The target is a HIT domain-containing protein.

Target sequence: MAIIYETENFILESHEKPEVDRLEGGHIKISPKIGIEDRTKLTPKQAIELMRLTMLAGEAMKTAMGKSGVEIGRINYQDNGNWTPHLHIHLYGRVKDATIQKYGDPIISGHREEYKPLNGEDIENMEKAIDDLLKEEKFSEVNWKLT

Starting minibinder sequence: MTLEEAAERGATPDELAEAIVEFVDNHPNRGKVHQLVERSGDYLEVEIWLKEEPKIKNFPVDTKIVGNRVVMLIDVPKVNPLDVKKDLEKILAQ

Computed backbone of the complex, before any changes:
């Protein structure tokens, strides 16, 4: 697992056993640094922090994968958590011409060995895209009332 | 089912996930950790969040250490559930 970005309470990281192949859009996740059961247990500040991070990560993922010729049409967000009370958010990149995880269908659960994670270049492009996005007024901590 | 029963009879991903959750939930040190268990087809991801970075580095089950987090990547058809138990004991003991 590679950590892409980190906030006060959350980590954005690549998924090592992805459910979407990198060439079909890829798979990353956000995890809290401490145990939080689900979104209903977030403080208001944590909820604002998390929402900003999901938006930042989704935009960065589209930009980063686009540099590798992977045109993401949609990011799907999923935070089921059925097995343990520990919040985590999956981000699935969806491409329109995907042959395995077809665009019009829900994600088919389950990792397969042919699914490749984001590579080193993808991660570097994610980091650069995030750095650029953080310079935009849309993502400033003041506008999100995080400071 | 227990991890011993899973080793004796075999276990589906869901059965092994339940066995792991129950093992950790019933462990004396449960209150010192946070647990995530997630199934992805025939794979389980098990994360144990410790108070401090673990000192233990030798695990039979494929693991990664990320700060205070131990991440077990379990290929359910290939794993020996007793190795999972042994690793969990080491992780939970610190």
């Amino acid at each position: 697992m590679a950590i892409i970005y980190e906030t006060e309470n959350f980590i954005l990281e690549s998924h090592e056993k992805p459910e979407v192949d990198r060439l079909e859009g890829g798979h990353i996740k956000i995890s809290p640094k401490i145990g939080i059961e689900d979104r209903t247990k977030l403080t208001p500040k944590q909820a604002i922090e998390l929402m900003r991070l999901t938006m930042l990560a989704g935009e960065a993922m589209k930009t980063a994968m686009g540099k590798s010729g992977v045109e993401i049409g949609r990011i799907n967000y999923q935070d089921n958590g059925n097995w343990t009370p520990h919040l985590h958010i999956h981000l699935y990149g969806r491409v329109k011409d995907a042959t395995i995880q077809k665009y019009g269908d829900p994600i088919i659960s389950g990792h397969r060995e042919e699914y490749k994670p984001l590579n080193g270049e993808d991660i570097e492009n994610m980091e650069k895209a995030i750095d650029d996005l953080l310079k935009e007024e849309k993502f400033s901590e003041v506008n999100w009332k995080l400071t | 089912m227990t991890l011993e029963e899973a080793a004796e009879r075999g276990a589906t991903p869901d059965e092994l996930a339940e066995a792991i959750v129950e093992f950790v939930d019933n462990h004396p040190n449960r209150g010192k950790v946070h647990q995530l268990v997630e199934r992805s087809g025939d794979y389980l991801e098990v994360e144990i969040w410790l108070k401090e970075e673990p000192k233990i580095k030798n695990f039979p089950v494929d693991t990664k250490i990320v700060g205070n987090r131990v991440v077990m990547l379990i290929d359910v058809p290939k794993v020996n559930p007793l190795d999972v138990k042994k690793d969990l004991e080491k992780i939970l003991a610190q």

All structures and binding outcomes here come from computational prediction, not measurement.

The first variant combines A17M and E38N. Binder Ala17, in helix 2, packs against target Trp83, while binder Glu38, in strand 1, hydrogen-bonds to target His88 and His90. In simulations of the complex, the variant is predicted to bind far less favorably than the parent sequence. No reliable binding mode emerges. The shorter, neutral asparagine may fail to reach the histidines, or methionine may crowd the tryptophan.

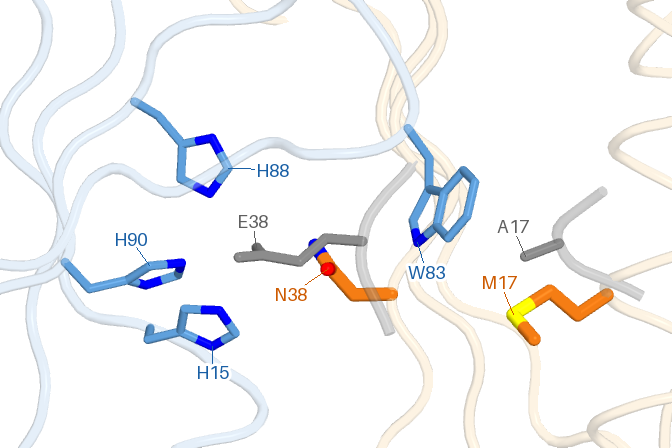
E38N and A17M near target Trp83, His88 and His90, with old side chains gray, new ones orange and target residues blue. Throughout, dashed lines are the polar contacts of just the one model drawn; only those that persist from model to model count as bonds in the text.

V37W and R69P alter a strand 1 valine that makes a backbone hydrogen bond to target Thr84 and a strand 4 arginine paired with target Glu13. Their predicted effect is to reduce binding sharply. The binder's placement becomes uncertain. Proline removes a charge and probably disrupts the strand, and tryptophan may be too bulky.

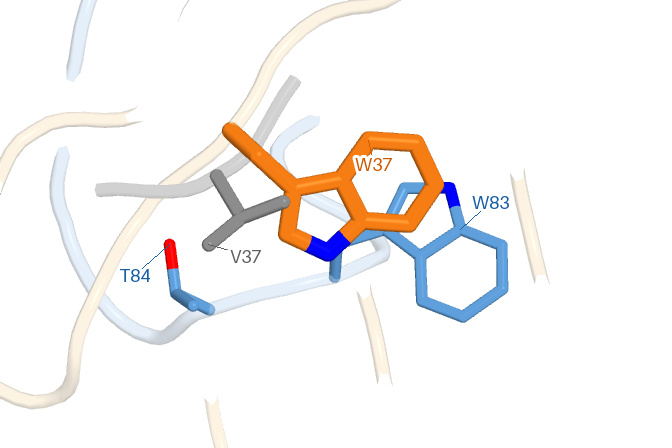
V37W, overlaid on the parent's pose, near target Trp83 and Thr84.

H34P, W49Y and P77L come next. Binder His34 touches target Gly35, binder Trp49 lies against target Ser31, Lys33 and His86, and the loop proline makes no lasting contact. In terms of predicted binding, this is a large step backward. The complex is poorly defined, possibly because proline distorts strand 1 or tyrosine covers less surface.

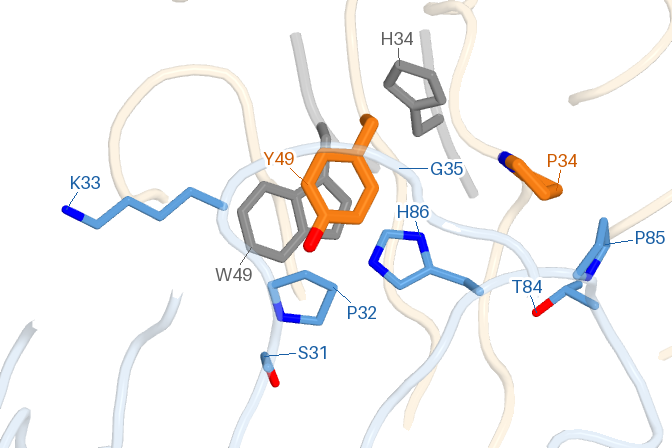
W49Y and H34P, overlaid on the parent's pose, near target Ser31, Lys33, Gly35 and His86.

R39K and E45D both preserve charge. Binder Arg39 grazes target Trp83 and Ser109, and binder Glu45, in strand 2, forms a salt bridge with target Lys29. The pair boosts modelled binding and becomes the parent sequence. Both new residues keep these contacts, while binder Val37 and Tyr43 gain packing on target Trp83 and Glu113, respectively. Shorter side chains may let their neighbors settle closer.

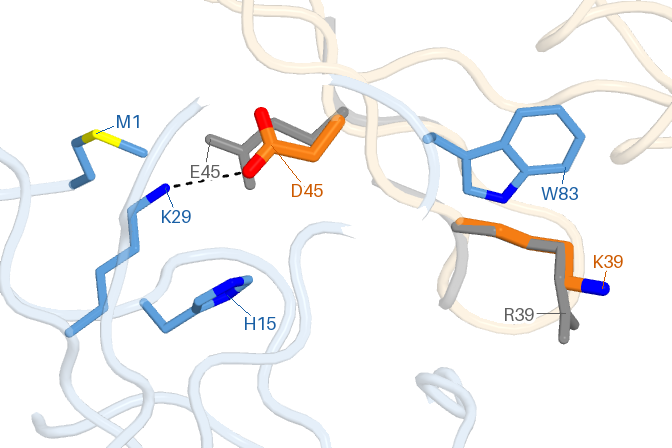
E45D and R39K near target Lys29 and Trp83.

E18K and S40T replace a helix 2 glutamate resting on target Trp83 and a strand 1 serine hydrogen-bonded to target Glu19 and the His111 backbone. Against the parent sequence, the computed outcome is strongly negative for binding. The lysine only brushes Trp83, and the threonine touches Glu19 but makes neither hydrogen bond. Its extra methyl group may misorient the hydroxyl.

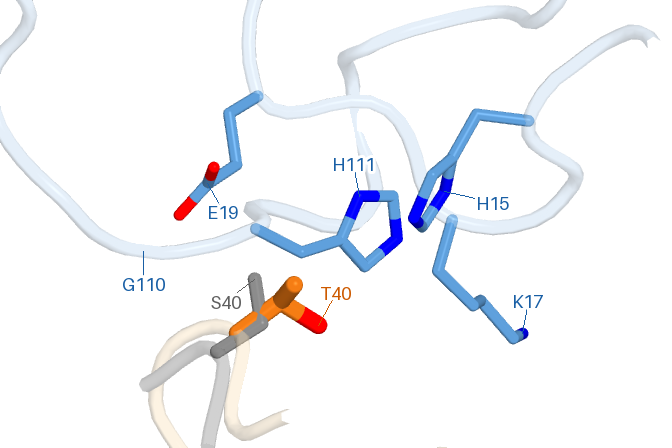
S40T near target Glu19 and His111.

E18I, G67R and L73F change that same glutamate, a loop glycine without steady contacts, and a strand 4 leucine lying on target Glu16. The combination is expected to benefit binding and is carried forward. The isoleucine packs on target Trp83, the arginine reaches target Ile3 and pairs with Glu6, and the phenylalanine spans target Glu16 and Lys17. Added nonpolar surface and the new salt bridge plausibly outweigh losses elsewhere, including binder Asp45's pairing with target Lys29.

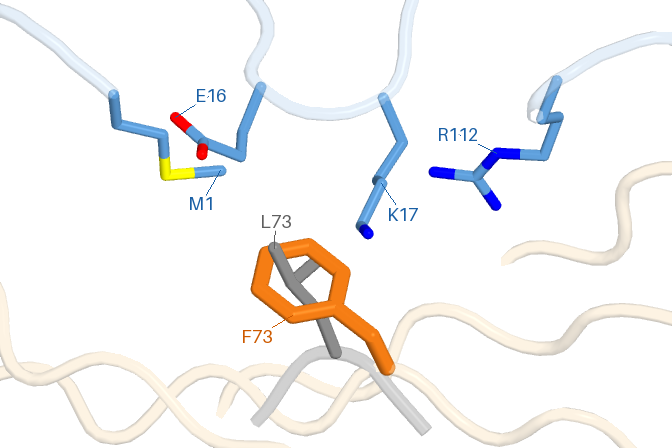
L73F near target Glu16 and Lys17.

R69K and F73L replace the arginine paired with target Glu13 and the phenylalanine packed on target Glu16 and Lys17. This variant is predicted to bind less favorably than the parent sequence. Both interactions persist, so the contacts do not explain the decline.

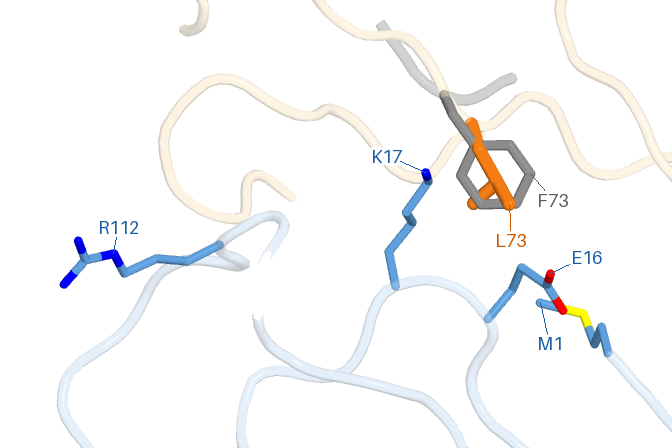
F73L near target Glu16 and Lys17.

I18F enlarges the isoleucine on target Trp83, and E47A removes a strand 2 glutamate that pairs with target Lys29 but sits near the like-charged Glu13. The predicted effect is a large reduction in binding. The phenylalanine scarcely meets Trp83, and the alanine has no stable contact. The salt bridge may be worth more than the repulsion costs.

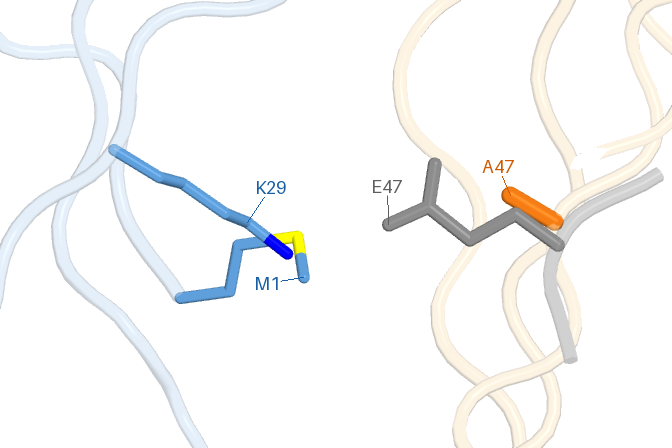
E47A near target Met1 and Lys29.

L36M and V37Y affect strand 1, where the leucine packs on target His86 and His88 and the valine on target Trp83 and Thr84. For predicted binding, this is a major setback. Both replacements still pack there, but position 37 loses its backbone hydrogen bond to Thr84, and binder Ile18 leaves Trp83. The aromatic ring may displace the strand.

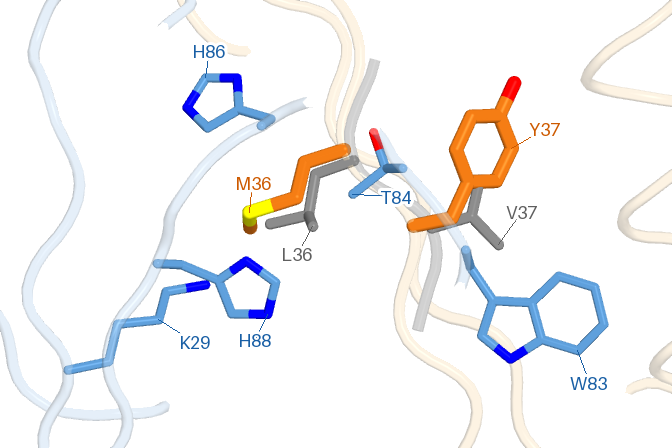
L36M and V37Y near target Trp83, Thr84, His86 and His88.

E38H, D45Q and F73W replace the glutamate bonded to target His88 and His90, the aspartate now paired with target Arg112, and the phenylalanine on target Glu16 and Lys17. Together they reduce modelled binding. The histidine merely packs on His90, and the glutamine forms no salt bridge. These polar losses probably outweigh the tryptophan's added contact with target Met1.

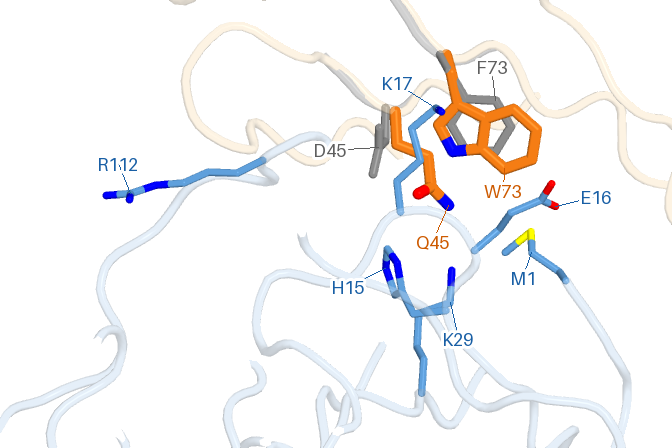
F73W and D45Q near target Met1, Glu16, Lys17 and Arg112.

D45Q, D62Q and F73D alter the same aspartate and phenylalanine, plus a loop aspartate grazing target Lys17. The computed outcome is strongly negative. Binder Gln45 trades the Arg112 salt bridge for packing on target Met1, Gln62 makes no lasting contact, and Asp73 touches only target Lys17. Binder Glu38 also loses its bond to target His90, gaining His15 and Lys29 as partners. An acid beside target Glu16 is probably a poor substitute for a ring.

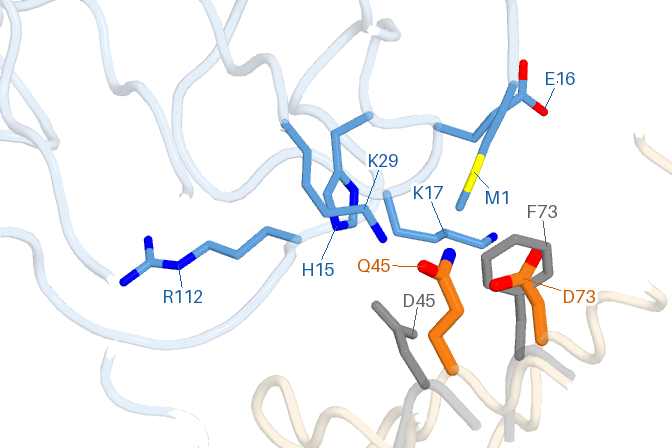
F73D and D45Q near target Met1, Glu16, Lys17 and Arg112.

A17E and L36F enlarge residues packed against target Trp83 and against target His86 and His88, respectively. The pair is expected to be detrimental to binding. Both keep their partners, but binder Asp14 and Val37 lose Trp83, and binder Gln35 loses its backbone hydrogen bond to target Thr84. The extra bulk may push these surfaces apart.

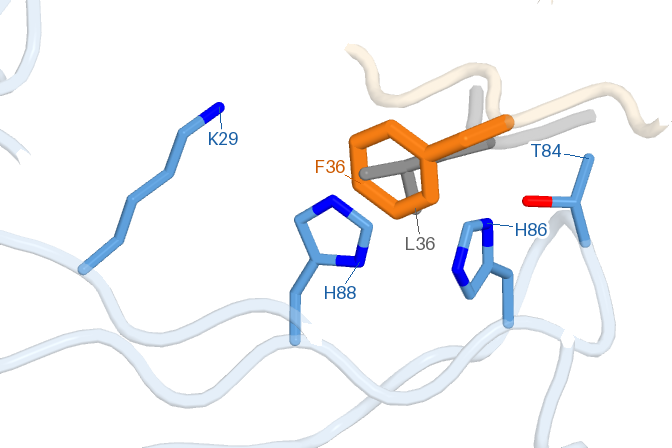
L36F near target Thr84, His86 and His88.

Q35F and V37M change strand 1 residues that each make a backbone hydrogen bond to target Thr84, with the valine also touching Trp83. The variant is predicted to bind more favorably than the parent sequence and replaces it. The phenylalanine packs on Thr84 without that bond, while the methionine keeps its own and lies against Trp83. Binder His34 gains a hydrogen bond to the target Gly35 backbone. Flexible methionine may fit where aromatic rings did not.

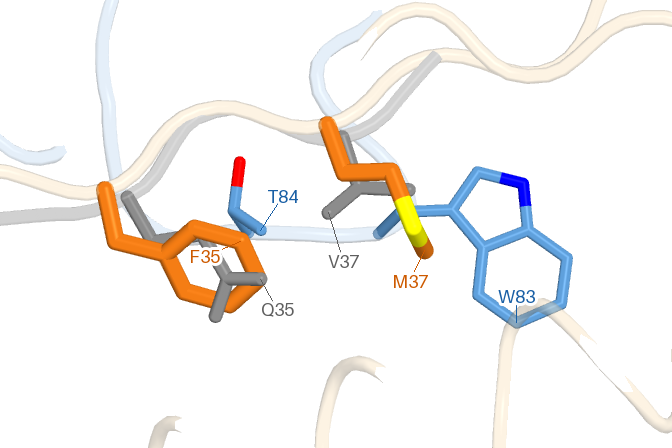
V37M and Q35F near target Trp83 and Thr84.

E38R and E47L replace the glutamates engaging target His88 and His90 and target Lys29, respectively. They are predicted to reduce binding severely. No dependable pose results, plausibly because both acids are lost and a positive charge is introduced near Lys29.

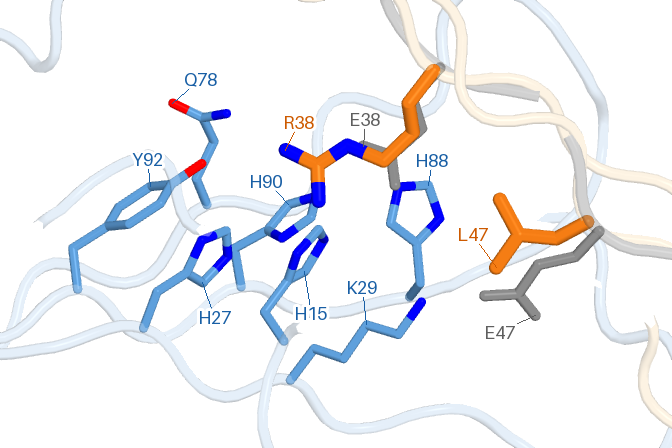
E38R and E47L, overlaid on the parent's pose, near target Lys29, His88 and His90.

F35L and R67K alter the phenylalanine on target Thr84 and the arginine contacting target Ile3 and Glu6. For predicted binding, this is a step backward. Both contacts survive, and the leucine restores a backbone hydrogen bond to Thr84. However, binder Ile18 loses target Trp83 and binder His34 loses its bond to target Gly35, suggesting a small shift in seating.

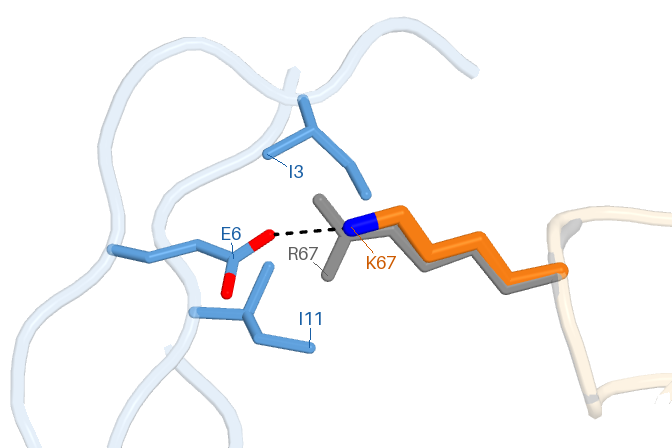
R67K near target Ile3 and Glu6.

K64D, R67L and R69K change the basic residues paired with target Glu16, Glu6 and Glu13, respectively. They greatly weaken modelled binding. The aspartate, in strand 3, bonds to the target Met1 backbone but faces Glu16 with like charge, and the leucine retains only target Ile3. The lysine still pairs with Glu13, so lost charge complementarity at the other positions is a likely cause.

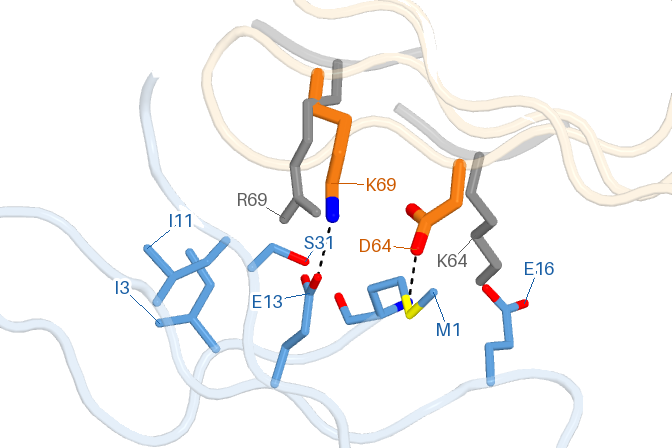
R69K and K64D near target Met1, Glu13 and Glu16.

D14H and E47L replace a helix 2 aspartate that lightly touches target Trp83 and the glutamate paired with target Lys29. The computed outcome is strongly negative, with no well-defined complex. Every variant lacking Glu47 fares poorly, which suggests its salt bridge matters, although it is never mutated alone.

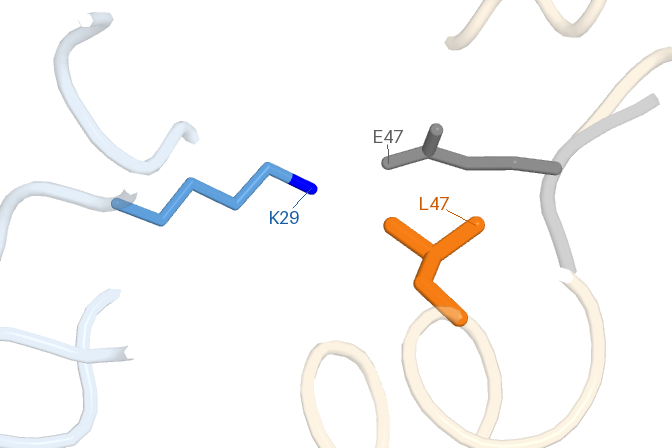
E47L, overlaid on the parent's pose, near target Lys29.

The best design carries E18I, Q35F, V37M, R39K, E45D, G67R and L73F. It is predicted to bind far better than the starting design, with a confidently modelled interface.

Final sequence: MTLEEAAERGATPDELAIAIVEFVDNHPNRGKVHFLMEKSGDYLDVEIWLKEEPKIKNFPVDTKIVRNRVVMFIDVPKVNPLDVKKDLEKILAQ

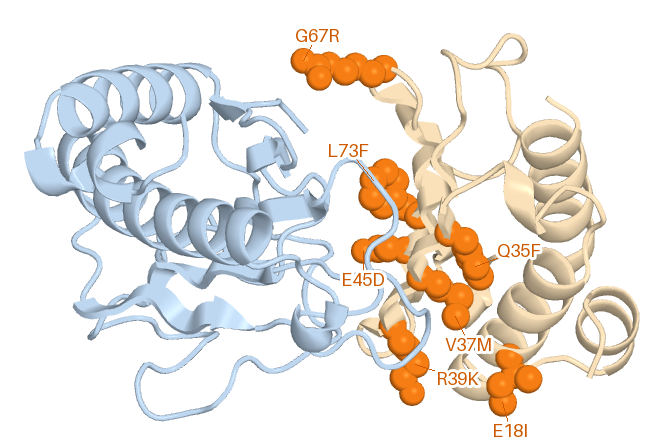
The final complex, with the target pale blue, the binder pale orange and mutated side chains as orange spheres.

Because mutations always come in groups, preferences at individual positions are inferred. The predictions favor nonpolar packing on target Trp83 and Thr84 from binder Ala17, Ile18, Phe35 and Met37, with the backbone bond from position 37 intact. Binder Leu36 covers target His86 and His88, while the aromatic binder residues Trp49 and Phe73 lie against target Lys33 and against Glu16 and Lys17, respectively.

The favored polar pattern places binder Glu38 at target His88 and His90, and a small hydroxyl, binder Ser40, at target Glu19. Acids at binder positions 45 and 47 meet target Arg112 and Lys29, and bases at positions 64, 67 and 69 meet target Glu16, Glu6 and Glu13. The predictions disfavor neutralizing or reversing these charges, putting proline in the strands, and placing aromatic rings at binder positions 18, 36 or 37.